The target is a four helix bundle protein from Bacteroides sp.

Target sequence: MMQNFEKLEVWQQARILVNDIYAITREFPEEERYGLTPQLRRAAISISSNIAEGAGRVSPKDQKHFFTMAFGSIYEVLSQIILSFDLGFINEDILQKIRTQIKTISGQLACLSSYIDKKINNSTPKP

Starting nanobody, numbered sequentially along the chain: QVQLQESGGGLVQAGGSLRLSCAASGNKSGIRLMGWYRQAPGKEREFVAAIFRRGLTFYADSVKGRFTISRDNAKNTVYLQMNSLKPEDTAVYYCASAKGRYWGQGTQVTVSS

Modelled complex:
């Protein structure tokens, strides 16, 4: 039985990004085992984890909180993959592939966030 | 210091195949990320394919499914198998290391219609 988050396209795209980040970072120098390798992996996993947790929350404010954290992790991955390019661990074309994946996930997450904002506005009583 | 030497270019009819080689020398530890780029007359250099030491590969959309990059780490050599060649594949093909720190001299590939 698939859970609700498993049906979300944005979670499936985040899942693909996690696999890609693991494949890329497996090729990083051994010196990075306590550097960019674990940081990129943790940031990438945090995207999928926060999407899954937000999808499972009942309160729209709780959902929004987790989707906001997922956005933060997206930018963390982007920052770290740019640094990986600067350090010569990947080339520009690999960087562009990851940028495209991030843009897709960001756009899908923004759509979910807008929907949740409408629910918050409808459920929040006026003072 | 690393030197990269390409070979295998030439003239081929559309639909044909060529196999390019890039031998790396001067560094026994090997190069982690190797790639192929190409430049047609009057155009900017563009990415073709890349391969990591452990075999992870990446391809430009324009060549995906027709070109295959591979490497033999024991020989420090990277290969580009080019199938179903088209006139638009005509270019000088360059082998390069990550971020272009080391480049080969280039090998001409000409695909006639």

All structures and binding effects here were computed rather than measured, and they may be mistaken.

The first design changed F to W at position 52, in the binder's CDR2 loop, where the phenylalanine lay against target residues E27, I90 and I94. It came out far behind in the prediction, and the starting nanobody remained the parent sequence. No reliable binding pose emerged, perhaps because the double ring of tryptophan was too large for the space.

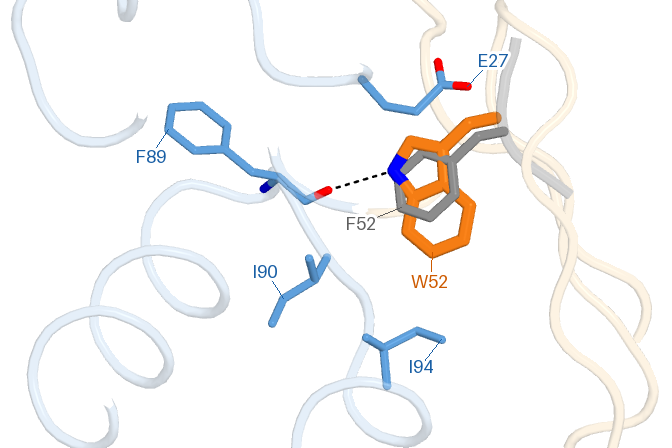
F to W at position 52, with the old side chain in gray, the new one in orange, and target E27, F89, I90 and I94 in blue. Each close-up shows one of several predicted models, with close polar atoms joined by dashes; some don't hold up in repeat predictions, and the text doesn't count them.

Changing F to Y at position 52 added a hydroxyl to the same ring, beside target E27, I90 and I94. This was predicted to impair binding and was dropped. The tyrosine gained a hydrogen bond to the backbone of target F89 but lost I90, while binder K99 lost its packing on target F85. The new bond apparently did not repay the lost packing in this sequence.

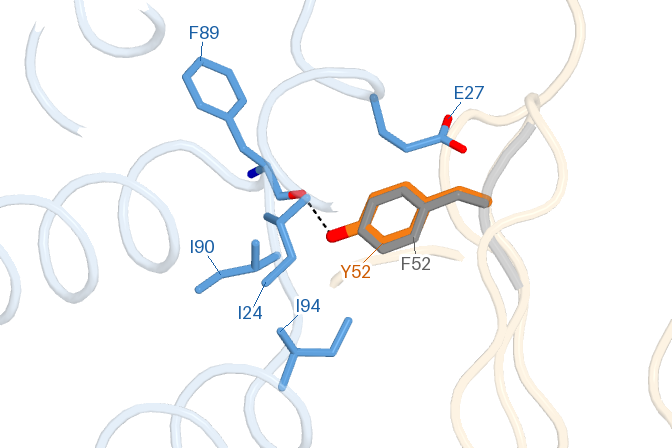
F to Y at position 52, among target I24, E27, F89, I90 and I94.

In CDR1, R to S at position 32 replaced an arginine that rested on target P29 and hydrogen-bonded to the backbone of E27. The design fell far behind in the prediction and could not be placed on the target with confidence. Serine was probably too short to reach either partner.

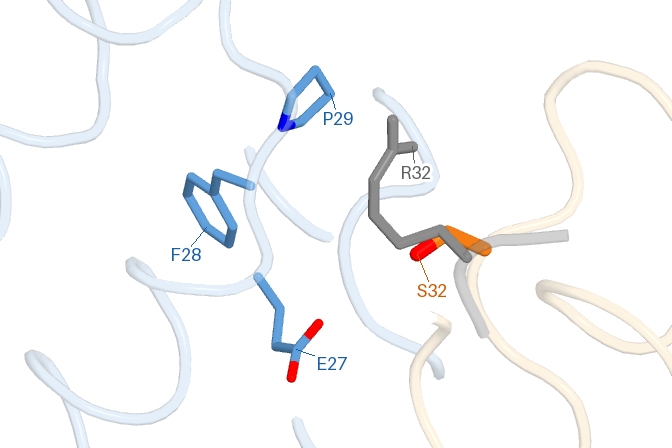
R to S at position 32, near target E27, F28 and P29.

Also in CDR1, M to I at position 34 altered a residue with no consistent target contact. The mutation was predicted to improve binding, and this design became the parent sequence. Isoleucine made no consistent contact either, and binder K99 lost its packing on target F85, so the contacts did not explain the gain. This position usually faces a nanobody's core, where a branched side chain might steady the loop.

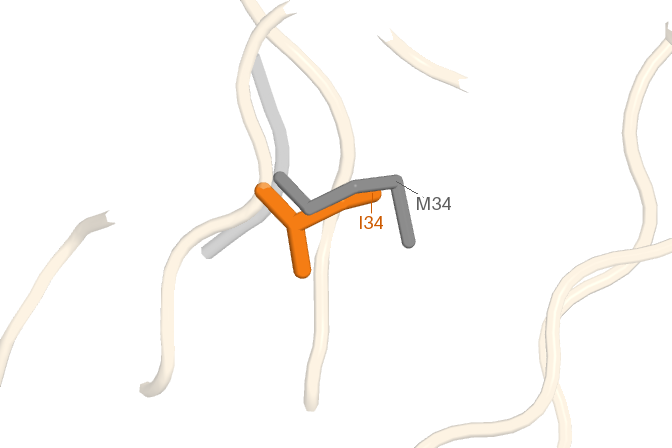
M to I at position 34, with no target residue close enough to draw.

The mutation L to I at position 56 reshaped a CDR2 residue that nestled against target A23, I24 and E27 and made a backbone hydrogen bond to E27. Predicted binding was severely impaired, with no dependable pose. Isoleucine is as large as leucine but branches nearer the backbone, which may have spoiled a close fit.

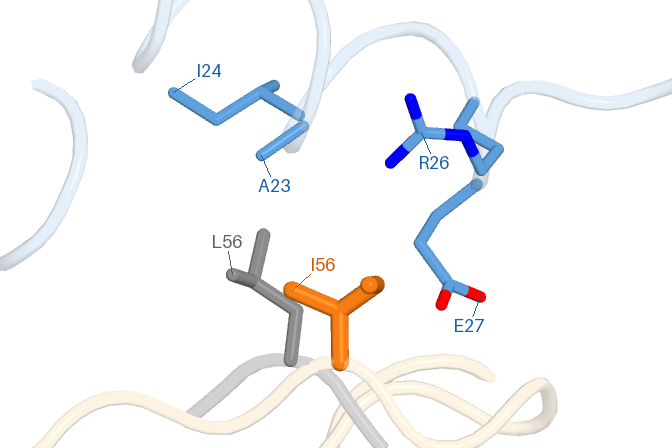
L to I at position 56, beside target A23, I24, R26 and E27.

Next came R to L at position 53, where the CDR2 arginine only grazed target E27. The design came out ahead in the prediction, and L53 joined I34 in the parent sequence. The new residue hydrogen-bonded to target E27 through its backbone. A leucine side chain cannot form such bonds, so it may have helped by letting the loop settle closer.

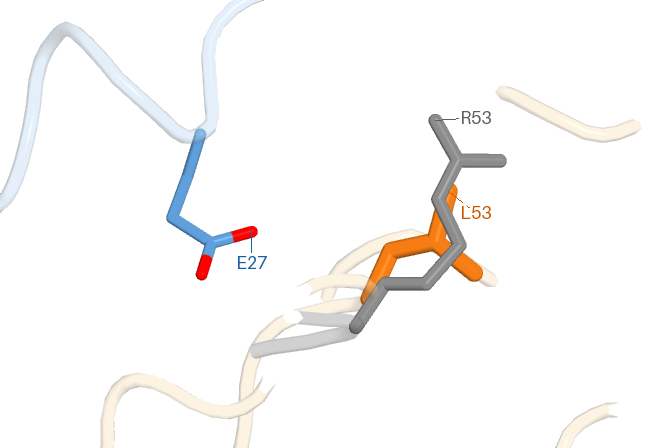
R to L at position 53, next to target E27.

In CDR3, A to G at position 98 removed the methyl group of a residue that brushed target G88 and N91. Predicted binding was essentially unchanged, and the parent sequence stood. Glycine kept a faint contact with N91 alone, suggesting that the methyl group had contributed little.

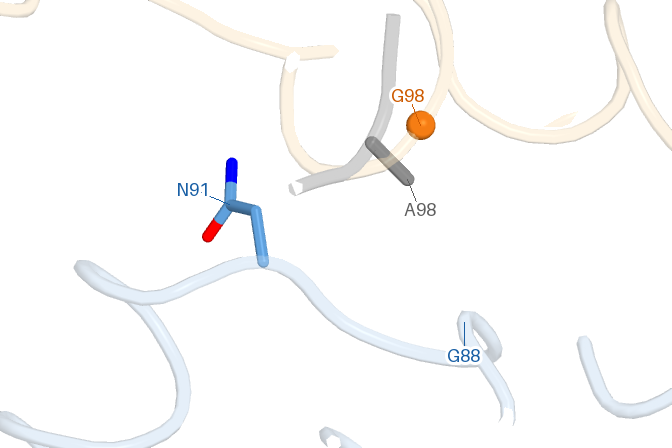
A to G at position 98, near target G88 and N91.

With S to D at position 29, a negative charge entered a CDR1 site that had no regular target contact. The design finished about level in the prediction and was not kept. The aspartate just reached target P29, whose side chain offered the charge no partner.

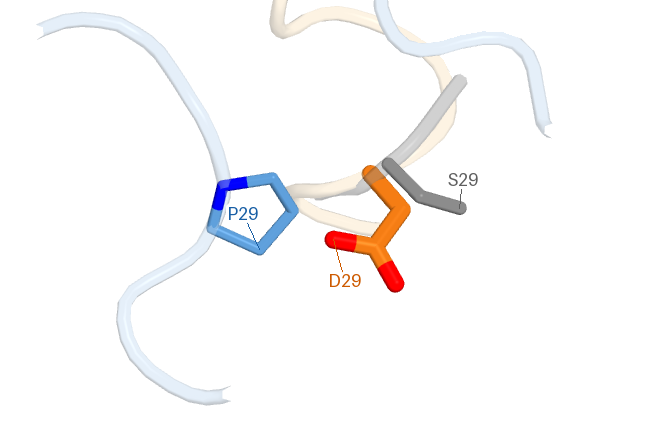
S to D at binder position 29, beside target P29.

Its neighbour, also without a stable target contact, was changed from G to R at position 30. This design came out behind in the prediction. The arginine found no lasting partner, so the contacts gave no explanation, though the loop may have relied on glycine's flexibility.

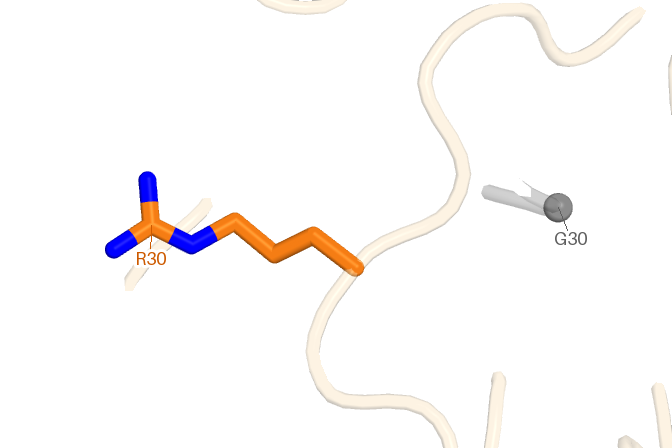
G to R at position 30, with the old binder laid onto the new pose and no target residue close enough to draw.

One design combined F to Y at position 52, L to F at position 56 and F to L at position 58. In the parent sequence, F52 touched target E27 and I94, L56 touched A23, I24 and E27, and F58 touched I24, I94 and K97. The combination was predicted to impair binding greatly and gave no trustworthy pose. Reshaping so much of the hydrophobic CDR2 surface probably broke the fit, but no single mutation could be blamed.

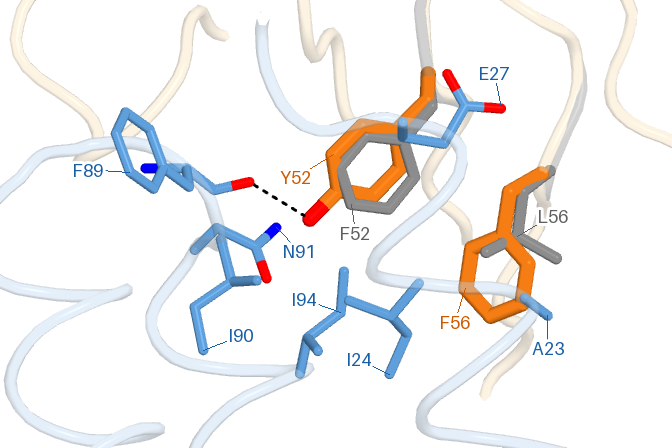
F to Y at position 52 and L to F at position 56, with target residues including A23, I24, E27 and I94.

Another combined I to L at position 31, F to Y at position 52 and A to G at position 98. Binder I31 had no persistent contact, F52 lay on target E27 and I94, and A98 skimmed target G88 and N91. The design came out ahead in the prediction, and all three mutations entered the parent sequence.

Binder Y52 kept that packing and added a hydrogen bond to the backbone of target F89. L31 still lacked a steady contact, G98 grazed target N91, and binder K99 lost a contact with target G88. Tyrosine alone had been unfavourable in the starting sequence, so its effect may depend on the surrounding residues. The gain could not be assigned to any one mutation.

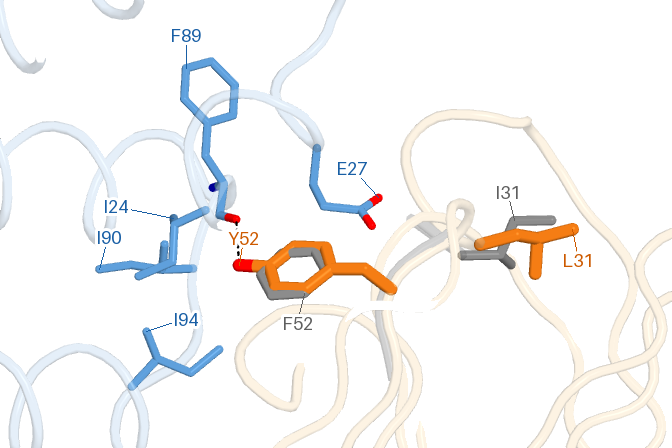
F to Y at position 52 and I to L at position 31, with target I24, E27, F89, I90 and I94.

The following design made three reversions: I to M at position 34, Y to F at position 52 and L to R at position 53. Binder I34 had no regular contact, while Y52 hydrogen-bonded to target F89 and L53 to target E27. Together the reversions were predicted to impair binding, and none was kept. Both hydrogen bonds disappeared, although binder K99 regained target G88. The result agreed with the earlier gains at positions 34 and 53, but did not isolate the tyrosine's contribution.

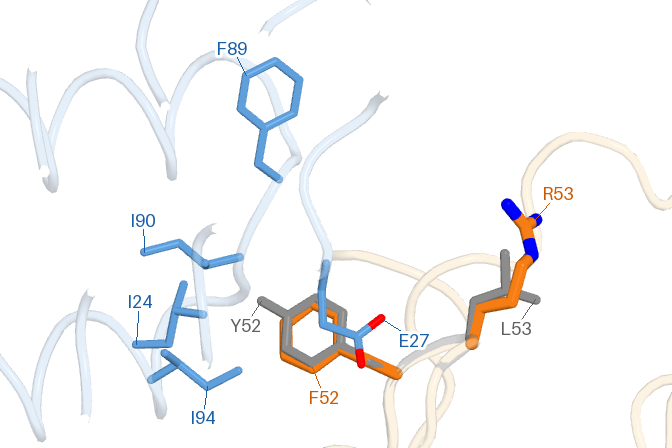
Y to F at position 52 and L to R at position 53, with target residues including E27, F89 and I94.

Within CDR2, Y to S at position 52, L to Q at position 53 and G to D at position 55 were tried together. The tyrosine contacted target E27, F89 and I94, and the other two made backbone hydrogen bonds to E27. The prediction put this design far behind, without a credible pose. Losing the ring, or placing a negative charge near target E27, could each have contributed.

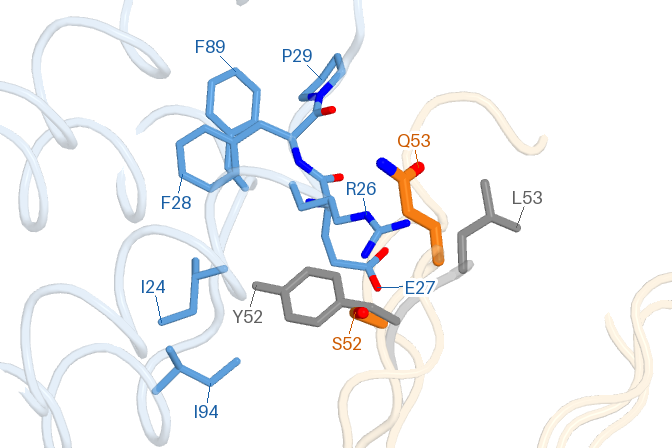
Y to S at position 52 and L to Q at position 53, laid onto the earlier design's pose, with target residues including E27, F89 and I94.

The mutation F to I at position 58 replaced a ring that sat against target I24, I94 and K97. It was predicted to impair binding sharply, and the binder's placement became uncertain. Hydrophobicity alone seemed insufficient, probably because the smaller, branched side chain could not cover the same surface as a flat ring.

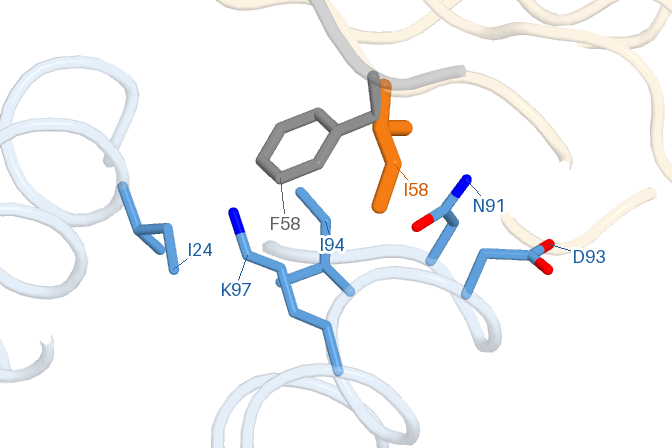
F to I at position 58, among target I24, N91, D93, I94 and K97.

A further design joined R to Y at position 32, A to F at position 50 and R to L at position 54. Binder R32 leaned on target P29, and A50 lightly touched N91. Binder R54 met target E27 through packing and a backbone hydrogen bond, but lay near the like charge of R26. The design came out far behind in the prediction, with no reliable pose. Any relief of charge repulsion was apparently outweighed, perhaps by crowding at position 50 or the loss of R32.

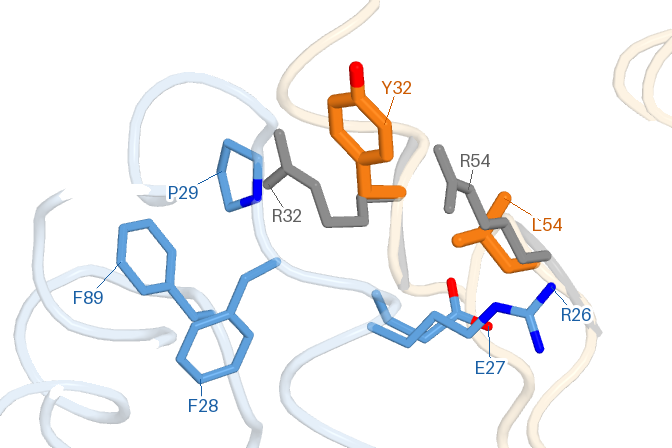
R to Y at position 32 and R to L at position 54, laid onto the earlier design's pose, with target residues including R26, E27 and P29.

Changing L to A at position 53 shortened a residue whose backbone bonded to target E27. The prediction hardly moved, and leucine stayed. Alanine made only glancing contact with E27, so neither that bond nor leucine's bulk seemed essential. The earlier gain here may have owed more to removing arginine.

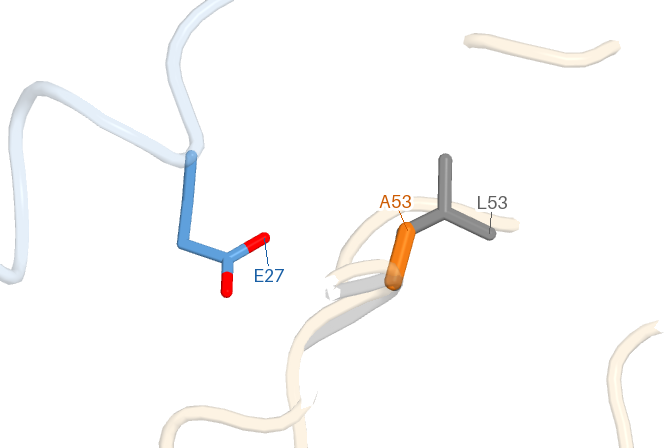
L to A at position 53, next to target E27.

With G to V at position 55, a branched side chain was added where the backbone hydrogen-bonded to target E27. Predicted binding was heavily impaired, and no convincing complex formed. Glycine allows turn geometries that valine resists, so the mutation may have distorted the CDR2 turn.

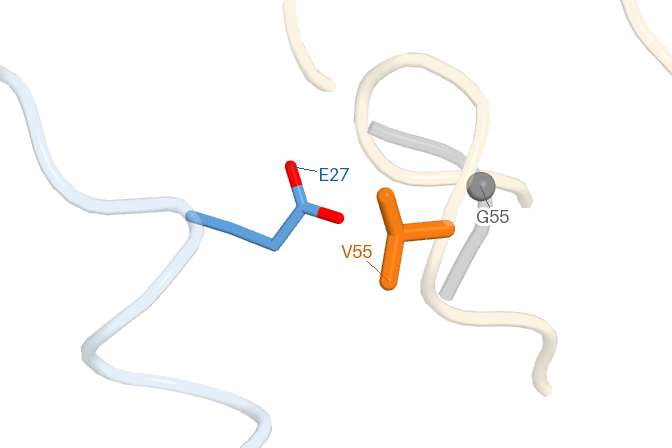
G to V at position 55, laid onto the earlier design's pose beside target E27.

The mutation L to M at position 56 replaced the leucine lying against target A23, I24 and E27. This design landed far behind in the prediction. Methionine retained the same partners and the backbone hydrogen bond to E27, so the contacts did not account for the loss. Taken with the isoleucine result, it suggested a preference for leucine's particular shape.

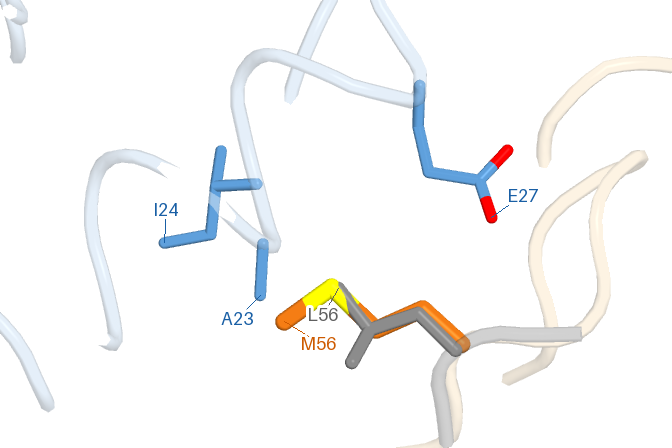
L to M at position 56, beside target A23, I24 and E27.

Changing Y to I at position 52 removed the ring that rested on target E27 and I94, along with the hydroxyl near the backbone of F89. It was predicted to impair binding greatly, leaving no well-defined pose. Like the tryptophan result, this pointed to a space suited to a single aromatic ring.

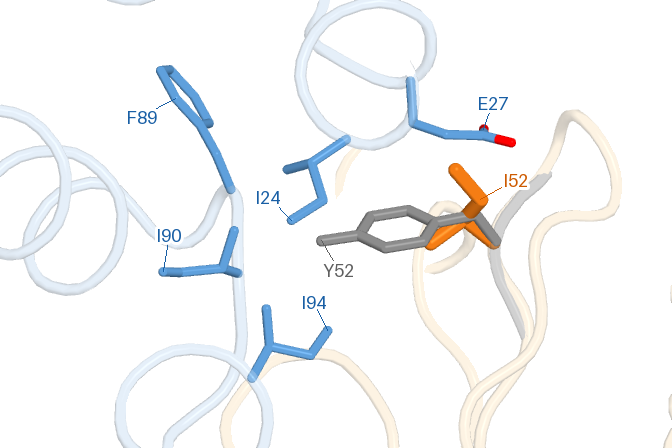
Y to I at position 52, laid onto the earlier design's pose among target I24, E27, F89, I90 and I94.

The best design overall carried I to L at position 31, M to I at position 34, F to Y at position 52, R to L at position 53 and A to G at position 98. It came out far ahead of the starting nanobody in the prediction, with a confidently modelled interface.

Final sequence: QVQLQESGGGLVQAGGSLRLSCAASGNKSGLRLIGWYRQAPGKEREFVAAIYLRGLTFYADSVKGRFTISRDNAKNTVYLQMNSLKPEDTAVYYCASGKGRYWGQGTQVTVSS

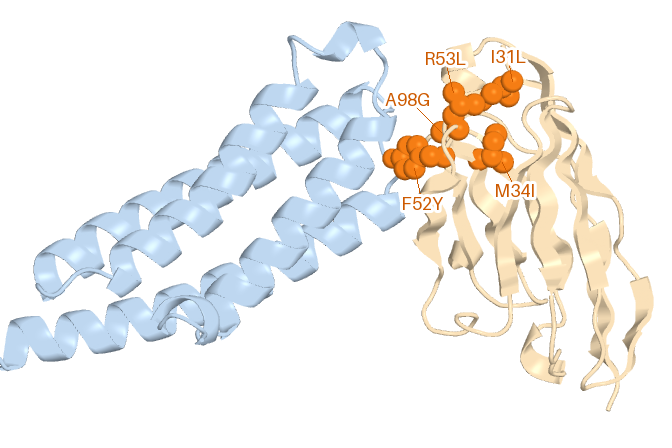
The whole final complex, with the target in pale blue, the binder in pale orange and the side chains that differ from the start as orange spheres.

Against this target, the predictions favoured a closely fitted, hydrophobic CDR2. That meant a single aromatic ring at position 52 against target E27 and I94, leucine at 56 against A23 and I24, and phenylalanine at 58 across I24, I94 and K97. The backbone of binder residues 53 to 56 held target E27, with glycine preferred at 55 and leucine or alanine suiting 53. In CDR1, the predictions favoured arginine at 32, on target P29, and isoleucine at 34, despite its lack of steady contact.

Other contacts in the final model were never tested by mutation: binder L33 with target I90, N91 and I94, framework Y37 and F47 with target D93, and binder K99 with target F85 and D86. The predictions argued against tryptophan or a non-aromatic residue at 52, even conservative replacements at 56, losing the ring at 58, shortening R32, and replacing the glycines at 30 and 55.